# Mutating a nanobody against a helical face of DnaC

This site on the DNA replication protein DnaC mixes aromatic rings with glutamates, lysines and small polar side chains. A binder has to cover the nonpolar surface while leaving the polar groups with partners or access to water. All structures and binding outcomes here come from computation, not measurement.

Target sequence: MNELADAENERERKYYLEKFSLYDEVLKNATLDNFETPTEKEAEKLAFARRICREWSEGARNNIVLQGEAGTGKSHLAFAMVKALSEYTKEIAIFINVTDLLMKIKADFSQEEFLVNKIASAKFLVLDDLGMEKDSEWSFTILYNILNKRSNTIITTNLISADIQKRYGRPFMSRLMKGVDKDHLMVFNDLTNKRKQYF

Starting nanobody: QVQLVESGGGLVQAGGSLRLSCAASGSSFIPDAMGWYRQAPGKQRDFLAVIYTSGEIHYADSVKGRFTISRDNAKNTAYLQMNSLKVEDTAVYYCAALLLAGGGRYYWGQGTQVTVSS

The predicted pose of the binder on its target:
């Protein structure tokens, strides 16, 4: 009885992480162990990721912001983090590319409530590439509804905080930055982008 | 507690028109989105149209050009004008509303029957 329940829980957990999640196939095998650290900059990012995973496994309830240009490893690290958390804690984790979610809902609006509620219920969530979606009240409403219902969300974005606030407004910014201070933000650009770290 | 009340359903001949109304009550906030869905017997509930407070609108392909959604934010009411009705439009029509201020909940009306006869 307990062995059958454990096997079913593992199957459900794997389903949400691998099949329900919406991600580019190139990220399928992303892990903390295969995050390349050719310089101290990447080693810093990995150390940050491992620290956050430890804090969240111990019950911390805050959001995390990974900010930087495309192709800088944000999505890899975010997916690797929630995979490690899910494996260690046995809690459900979900990775959601924002544009892919909105396209999925647009293909069948009858799914909106189910998808929003299921995504919001995950213990650990990645909202990947915030700001890449078309700006509309529809997309805002979906994203706000998800963020408003939860904590322990990793947000990846190329937007700086001023652009996020201009596009989404203060109430959205407040939900996004829940529990985020300097120790919960990582900038993936080089050192010359320190001016873009204003959150 | 938010309540949605549909009205305007009934029996109509093919080619005819009906206008459905959905009034939302029980909240000091206007719904962020109001929409219409329908369910024929033995079928899944189908999306028809949704309108946001800004006036942004989305339609299902099956009704685009025949149905028009609108809303009156002052009255917290959404409308569905249905023209060129077909027998296959026969269903129970449901109003839905999303209120972000109410915890992001989706609310559903009781439904109103629309029957299109040939």
């Amino acid at each position: 009885m307990n062995e059958l329940a454990d096997a079913e829980n593992e199957r459900e957990r794997k389903y949400y992480l691998e099949k329900f999640s919406l991600y580019d196939e190139v990220l399928k095998n992303a892990t903390l162990d295969n995050f390349e650290t050719p310089t101290e900059k990447e080693a810093e990012k990995l150390a940050f990721a491992r620290r956050i995973c430890r804090e969240w496994s111990e019950g911390a309830r805050n959001n995390i912001v990974l900010q930087g240009e495309a192709g800088t490893g944000k999505s890899h690290l975010a997916f690797a983090m929630v995979k490690a958390l899910s494996e260690y804690t046995k809690e459900i984790a979900i990775f959601i590319n924002v544009t892919d979610l909105l396209m999925k809902i647009k293909a069948d609006f009858s799914q909106e409530e189910f998808l929003v509620n299921k995504i919001a219920s995950a213990k650990f969530l990645v909202l990947d590439d915030l700001g890449m979606e078309k700006d509309s009240e529809w997309s805002f409403t979906i994203l706000y509804n998800i963020l408003n219902k939860r904590s322990n969300t990793i947000i990846t974005t190329n937007l700086i905080s001023a652009d996020i606030q201009k596009r989404y407004g203060r109430p959205f910014m407040s939900r996004l930055m829940k529990g985020v201070d300097k120790d919960h933000l990582m900038v993936f650009n080089d050192l010359t982008n320190k001016r873009k770290q204003y959150f | 507690q938010v309540q949605l009340v549909e009205s305007g359903g009934g029996l109509v001949q093919a080619g005819g028109s009906l206008r459905l109304s959905c009034a939302a009550s029980g909240s000091s906030f206007i719904p962020d989105a109001m929409g219409w869905y329908r369910q024929a017997p033995g079928k899944q509930r189908d999306f028809l149209a949704v309108i946001y407070t800004s006036g942004e609108i989305h339609y299902a392909d099956s009704v685009k050009g025949r149905f028009t959604i609108s809303r009156d934010n002052a009255k917290n009411t959404a409308y569905l004008q249905m023209n060129s009705l077909k027998v296959e439009d026969t269903a129970v029509y449901y109003c839905a509303a999303l209120l972000l201020a109410g915890g992001g909940r989706y609310y559903w009306g009781q439904g109103t029957q629309v029957t299109v006869s040939s």

Numbering is sequential along each chain, with no antibody scheme.

At the start, the binder's CDR2 loop meets target Phe109, Glu137, Trp138 and Thr141, while CDR3 spans target Glu112, Glu113 and the helix from Thr141 to Lys149. The framework adds contacts with target Phe109, Ser110 and Glu113. Each variant mutates the baseline, the best binder so far, and is compared with it.

## Aspartate 32 to tyrosine, leucine 98 to methionine, glycine 104 to arginine

Together these mutations have a strongly negative predicted effect. In the baseline, binder Asp32 grazes target Glu137, binder Leu98 rests on target Thr141, and the binder's Gly104 backbone hydrogen-bonds to target Asn145 and Lys149. The variant has no reliable placement, and no single mutation can be blamed.

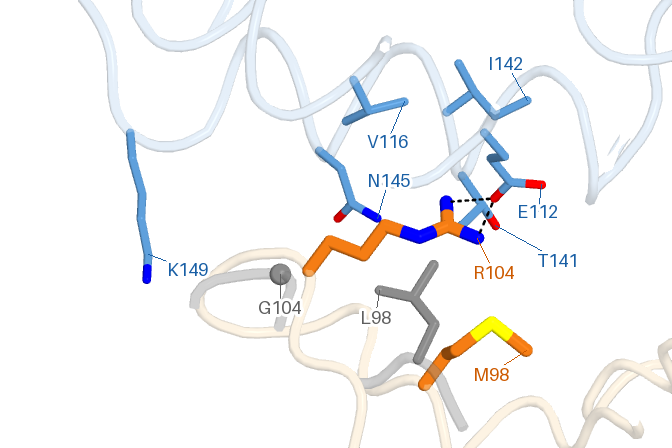
Glycine 104 to arginine and leucine 98 to methionine, old side chains gray and new ones orange, with target residues including Thr141, Asn145 and Lys149 in blue. Dashes in these pictures mark polar contacts in a single prediction; the discussion ignores those that don't recur across predictions.

## Threonine 53 to aspartate

The predicted effect of this CDR2 mutation is strongly negative. Binder Thr53 hydrogen-bonds to target Glu137, whereas the aspartate variant yields no dependable complex. Replacing a hydroxyl donor with a carboxylate probably trades that bond for repulsion.

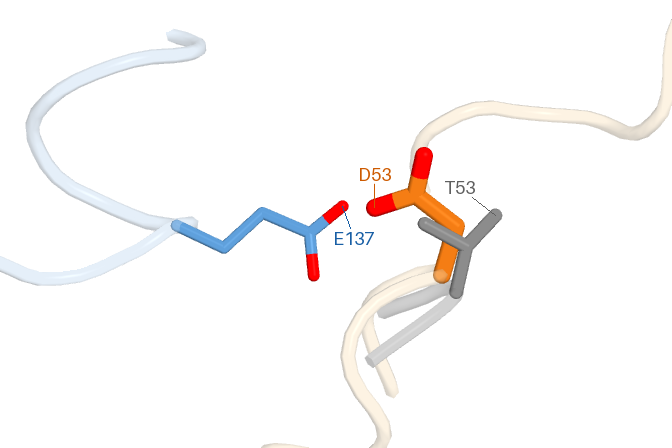
Threonine 53 to aspartate, overlaid on the baseline pose beside target Glu137.

## Leucine 98 to phenylalanine

Phenylalanine here is predicted to be strongly negative. Binder Leu98 lies against target Thr141, and the larger, more rigid ring may not fit that space, although the variant's pose is too uncertain to show a clash.

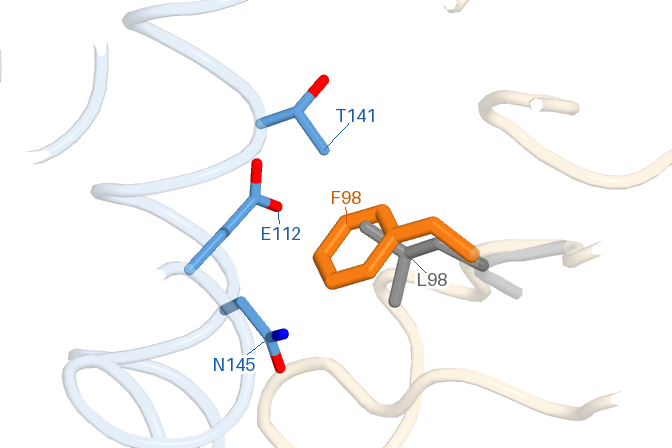
Leucine 98 to phenylalanine, overlaid on the baseline pose near target Glu112, Thr141 and Asn145.

## Alanine 33 to serine

This CDR1 mutation has a positive predicted effect and enters the baseline. Neither side chain keeps contact with the target. Elsewhere, binder Glu56 now sits near the like-charged target Glu137, hardly an advantage, so the contacts do not explain the gain.

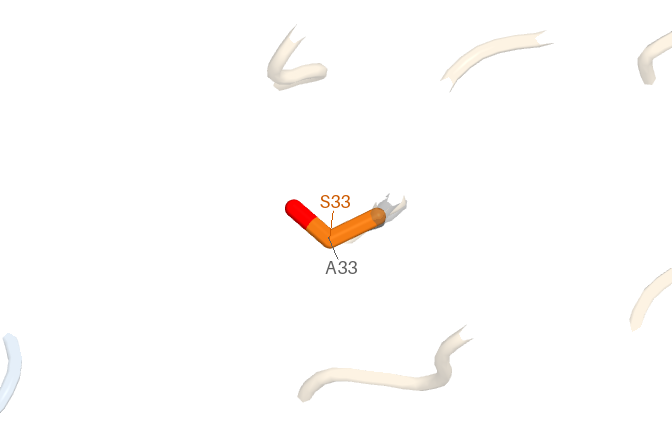
Alanine 33 to serine, with no target residue near enough to draw.

## Leucine 98 to alanine

Shortening this side chain gives a strongly negative predicted effect. In the current baseline, binder Leu98 only brushes target Glu112, Thr141 and Asn145, yet alanine leaves the binder without a clear position. Since phenylalanine also fares badly, leucine may supply just the volume that supports CDR3.

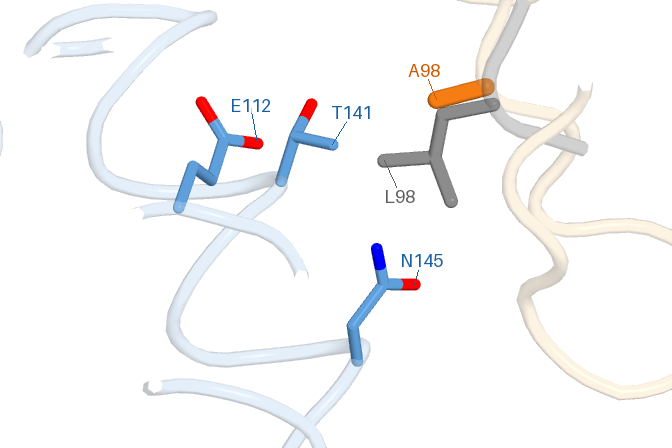
Leucine 98 to alanine near target Glu112, Thr141 and Asn145.

## Tyrosine 52 to leucine, leucine 100 to glutamine, glycine 103 to aspartate

The prediction for this combination is strongly negative, and the binder sits differently. Its residue 52 leaves target Glu137, Trp138 and Thr141 for Met103. Binder residue 100 leaves target Thr141, Tyr144 and Asn145, instead hydrogen-bonding to Lys106 and Ser136 and lying against Trp138. Binder residue 103 shifts its faint contact from target Asn145 and Lys149 to Glu137. New hydrogen bonds need not mean a better interface.

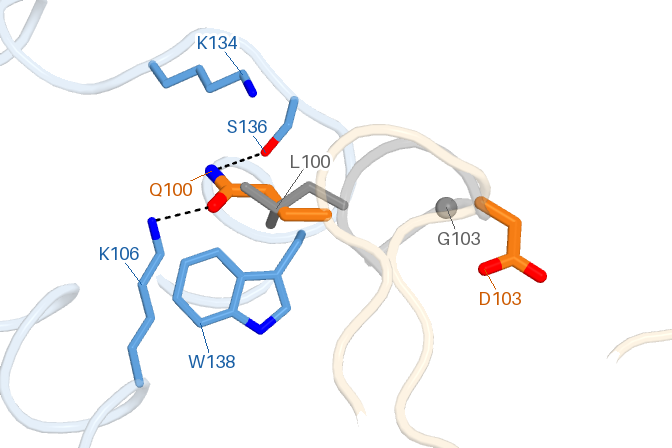
Leucine 100 to glutamine and glycine 103 to aspartate, with the old binder overlaid on the new pose near target Lys106, Ser136 and Trp138.

## Histidine 58 to tyrosine

The predicted effect is neutral, so the baseline keeps histidine. Binder His58 lies against target Phe109 and Trp138. Tyrosine preserves these contacts and also reaches target Lys106, without evident benefit.

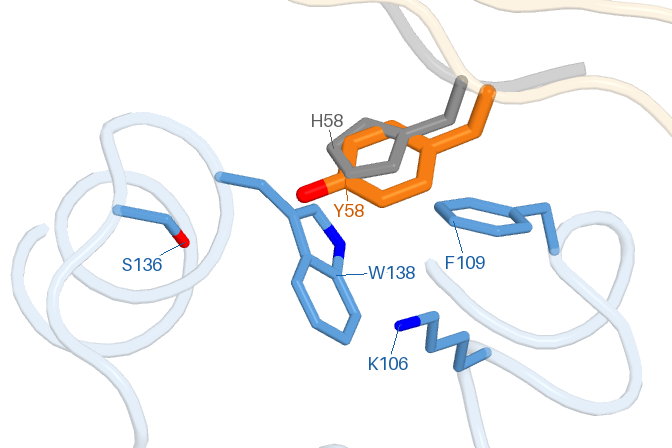
Histidine 58 to tyrosine among target Lys106, Phe109 and Trp138.

## Leucine 98 to methionine, leucine 100 to glutamate, tyrosine 106 to tryptophan

These CDR3 mutations are strongly negative in the prediction. Alongside the light contacts of binder Leu98, binder Leu100 covers target Thr141, Tyr144 and Asn145, and binder Tyr106 hydrogen-bonds to target Glu112 while leaning on Glu113. The variant has no trustworthy pose. Burying a charge or losing the tyrosine hydroxyl could each contribute.

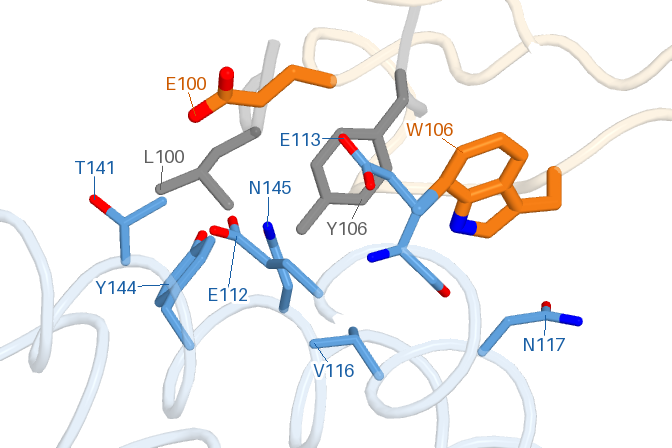
Leucine 100 to glutamate and tyrosine 106 to tryptophan near target Glu112, Glu113, Tyr144 and Asn145.

## Leucine 100 to lysine

Lysine alone has a strongly negative predicted effect. The packing of binder Leu100 against target Thr141, Tyr144 and Asn145 gives way to an undefined binding mode. This patch seems to prefer a nonpolar partner, consistent with the variants containing glutamine and glutamate.

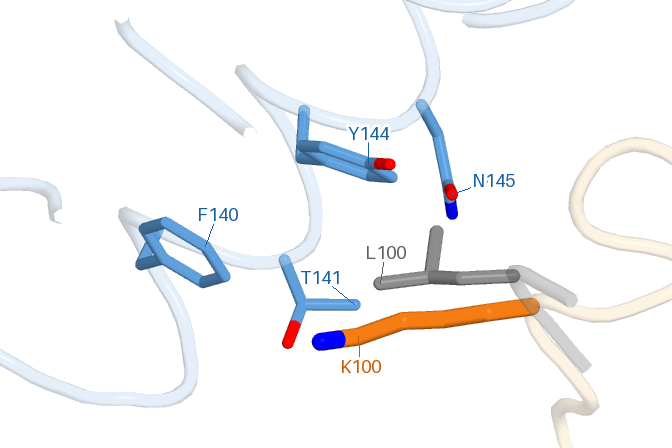
Leucine 100 to lysine beside target Thr141, Tyr144 and Asn145.

## Serine 28 to threonine, histidine 58 to tyrosine, leucine 99 to serine

The joint predicted effect is positive, and all three mutations carry forward. Binder Tyr58 again adds target Lys106 to Phe109 and Trp138, while binder residues 28 and 99 make no lasting target contact before or after. Tyrosine alone is neutral, so the gain presumably involves the other mutations, in a way the contacts do not reveal.

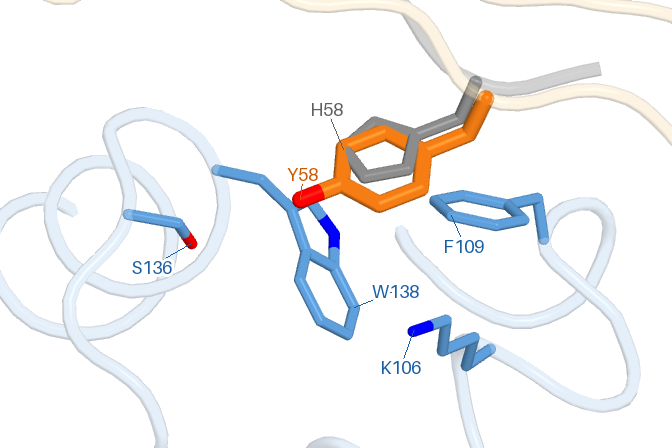
Histidine 58 to tyrosine with target Lys106, Phe109, Ser136 and Trp138.

## Glycine 102 to leucine

Leucine here is predicted to be neutral and is not kept. Binder residue 102 has no persistent target contact in either form, which may be why the added bulk is tolerated.

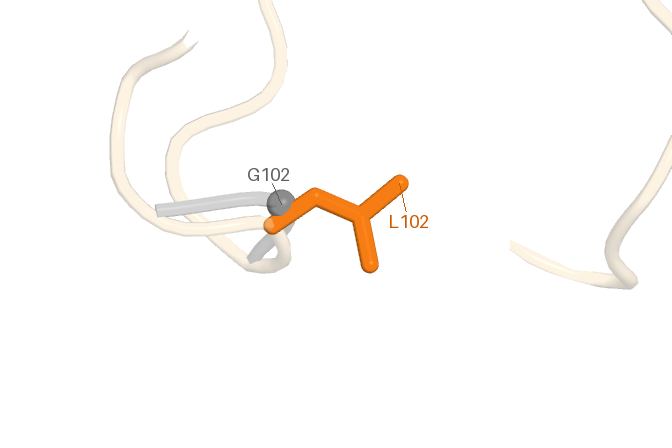
Glycine 102 to leucine, with no target residue within drawing range.

## Glycine 104 to arginine

On its own, this mutation has a strongly negative predicted effect. Binder Gly104 hydrogen-bonds through its backbone to target Asn145 and Lys149, and the variant cannot be placed reliably. Arginine probably obstructs that close approach and may repel the lysine. It could also account for the first variant's result.

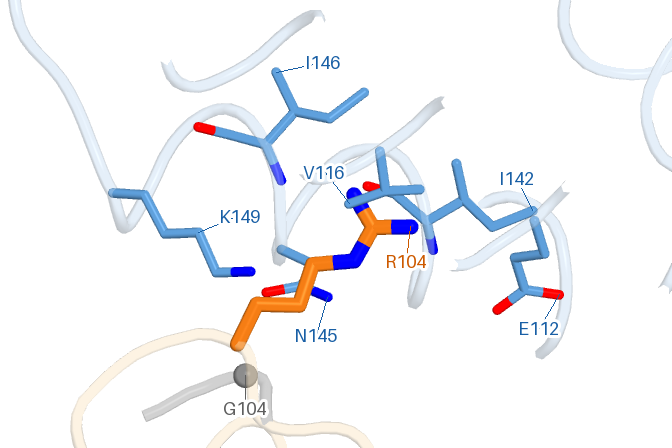
Glycine 104 to arginine, overlaid on the baseline pose near target Glu112, Val116, Asn145 and Lys149.

## Glycine 103 to asparagine

A negative predicted effect follows this mutation. Binder Gly103 skims target Lys149, and asparagine extends that light contact to Asn145 and Asn148. However, binder Gly104 loses its backbone bond to target Asn145, and binder Val50 loses its packing against target Phe109. Glycine may permit a loop shape that seats the wider interface.

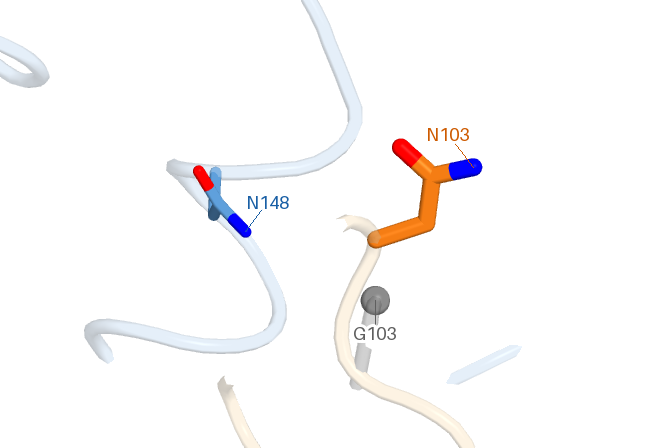
Glycine 103 to asparagine beside target Asn148.

## Proline 31 to phenylalanine, aspartate 32 to asparagine, tyrosine 58 to histidine

For this set, the predicted effect is strongly negative. In the baseline, binder Pro31 has no stable target contact, binder Asp32 grazes target Glu137 and Thr141, and binder Tyr58 meets target Lys106, Phe109 and Trp138. The variant gives no convincing complex and cannot separate the three effects.

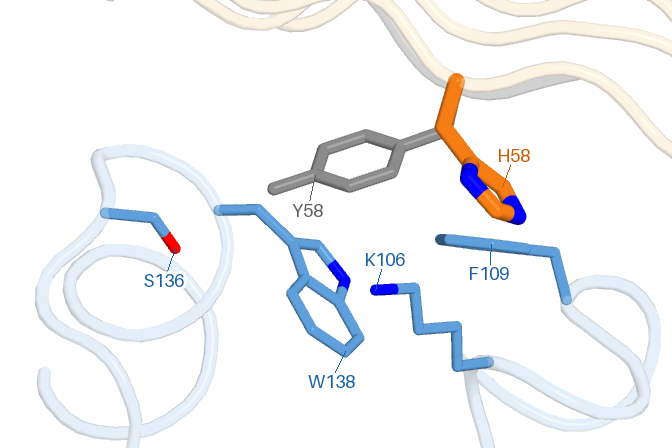
Tyrosine 58 to histidine, overlaid on the baseline pose near target Lys106, Phe109 and Trp138.

## Aspartate 32 to asparagine

Taken alone, this mutation has a positive predicted effect and joins the baseline. Binder Asn32 keeps the same marginal contacts with target Glu137 and Thr141. A plausible reason for the gain is that the amide removes a negative charge near the glutamate while preserving size.

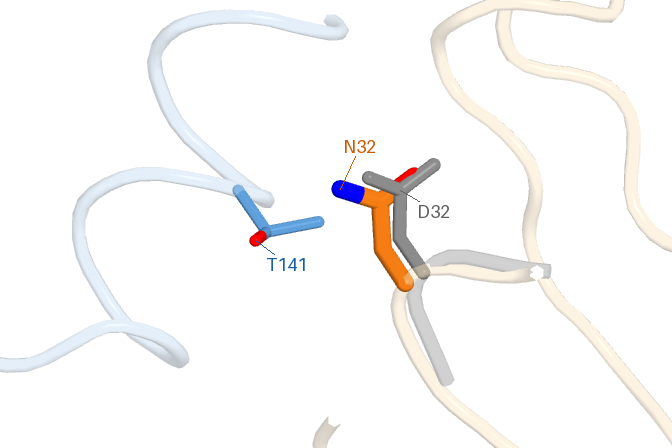
Aspartate 32 to asparagine beside target Thr141.

## Tyrosine 58 to histidine

The reversion is neutral in the prediction, so tyrosine stays. Binder His58 retains target Phe109 and Trp138 but loses Lys106, while binder Glu56 gains a hydrogen bond to the backbone of target Trp138. Either ring appears adequate. By elimination, proline 31 to phenylalanine is the likeliest liability in the earlier set, though it is never tested alone.

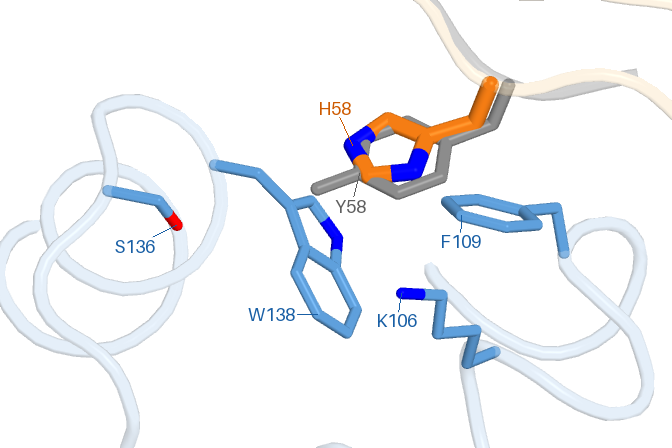
Tyrosine 58 to histidine among target Lys106, Phe109 and Trp138.

## Tyrosine 52 to arginine

Arginine at this position brings a strongly negative predicted effect. Binder Tyr52 lies across target Glu137, Trp138 and Thr141, and without it no dependable pose emerges. Although arginine could in principle pair with the glutamate, a broad ring seems more useful, which also fits the variant containing leucine here.

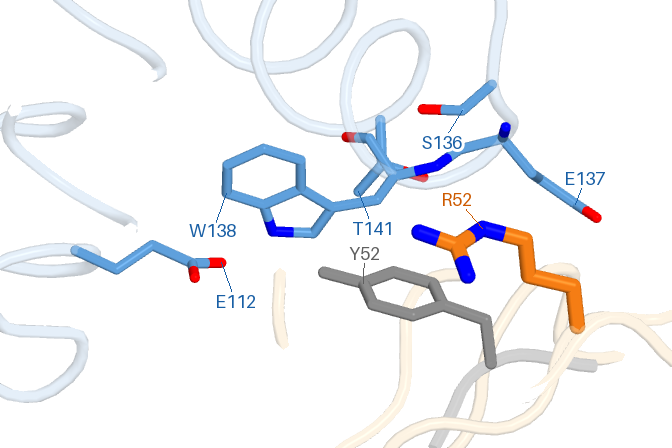
Tyrosine 52 to arginine near target Glu137, Trp138 and Thr141.

## The resulting design and what DnaC wants

Best design overall: QVQLVESGGGLVQAGGSLRLSCAASGSTFIPNSMGWYRQAPGKQRDFLAVIYTSGEIYYADSVKGRFTISRDNAKNTAYLQMNSLKVEDTAVYYCAALSLAGGGRYYWGQGTQVTVSS

It carries serine 28 to threonine, aspartate 32 to asparagine, alanine 33 to serine, histidine 58 to tyrosine and leucine 99 to serine. Their combined predicted effect relative to the start is strongly positive, and the interface is modelled with confidence.

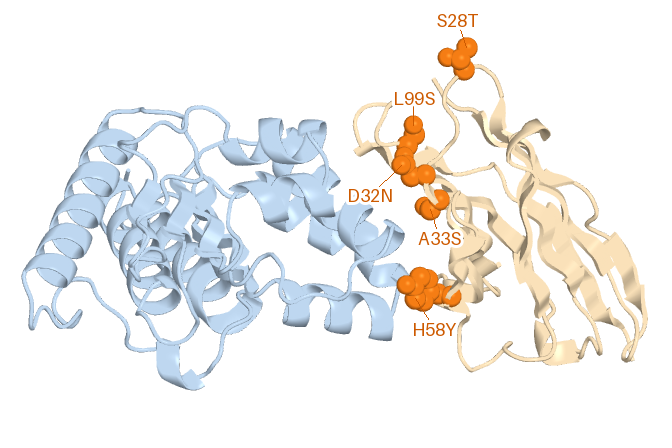
The final complex, with the target pale blue, the binder pale orange and side chains that differ from the start as orange spheres.

In the binder's CDR2, the predictions favor tyrosine at 52 against target Trp138 and Thr141, and tyrosine or histidine at 58 against target Phe109 and Trp138. Target Glu137 is best met by neutral hydrogen-bond donors, as binder Thr53 and Ser54 provide.

In CDR3, they favor leucines at 98 and 100 along the target helix bearing Thr141, and glycines at 103 and 104, where the backbone approaches target Asn145 and Lys149. Binder Tyr106 and Trp108 hydrogen-bond to target Glu112 and Glu113 respectively, and binder Tyr37, Phe47 and Val50 cover target Phe109 and Ser110, though none is mutated alone.

The predictions disfavor acidic side chains at binder positions 32 and 53, charge at 52 or 100, a much larger or smaller residue at 98, and added bulk at 103 or 104. They favor preserving the central contacts and making modest changes, to small uncharged polar residues, at positions that touch the target little or not at all.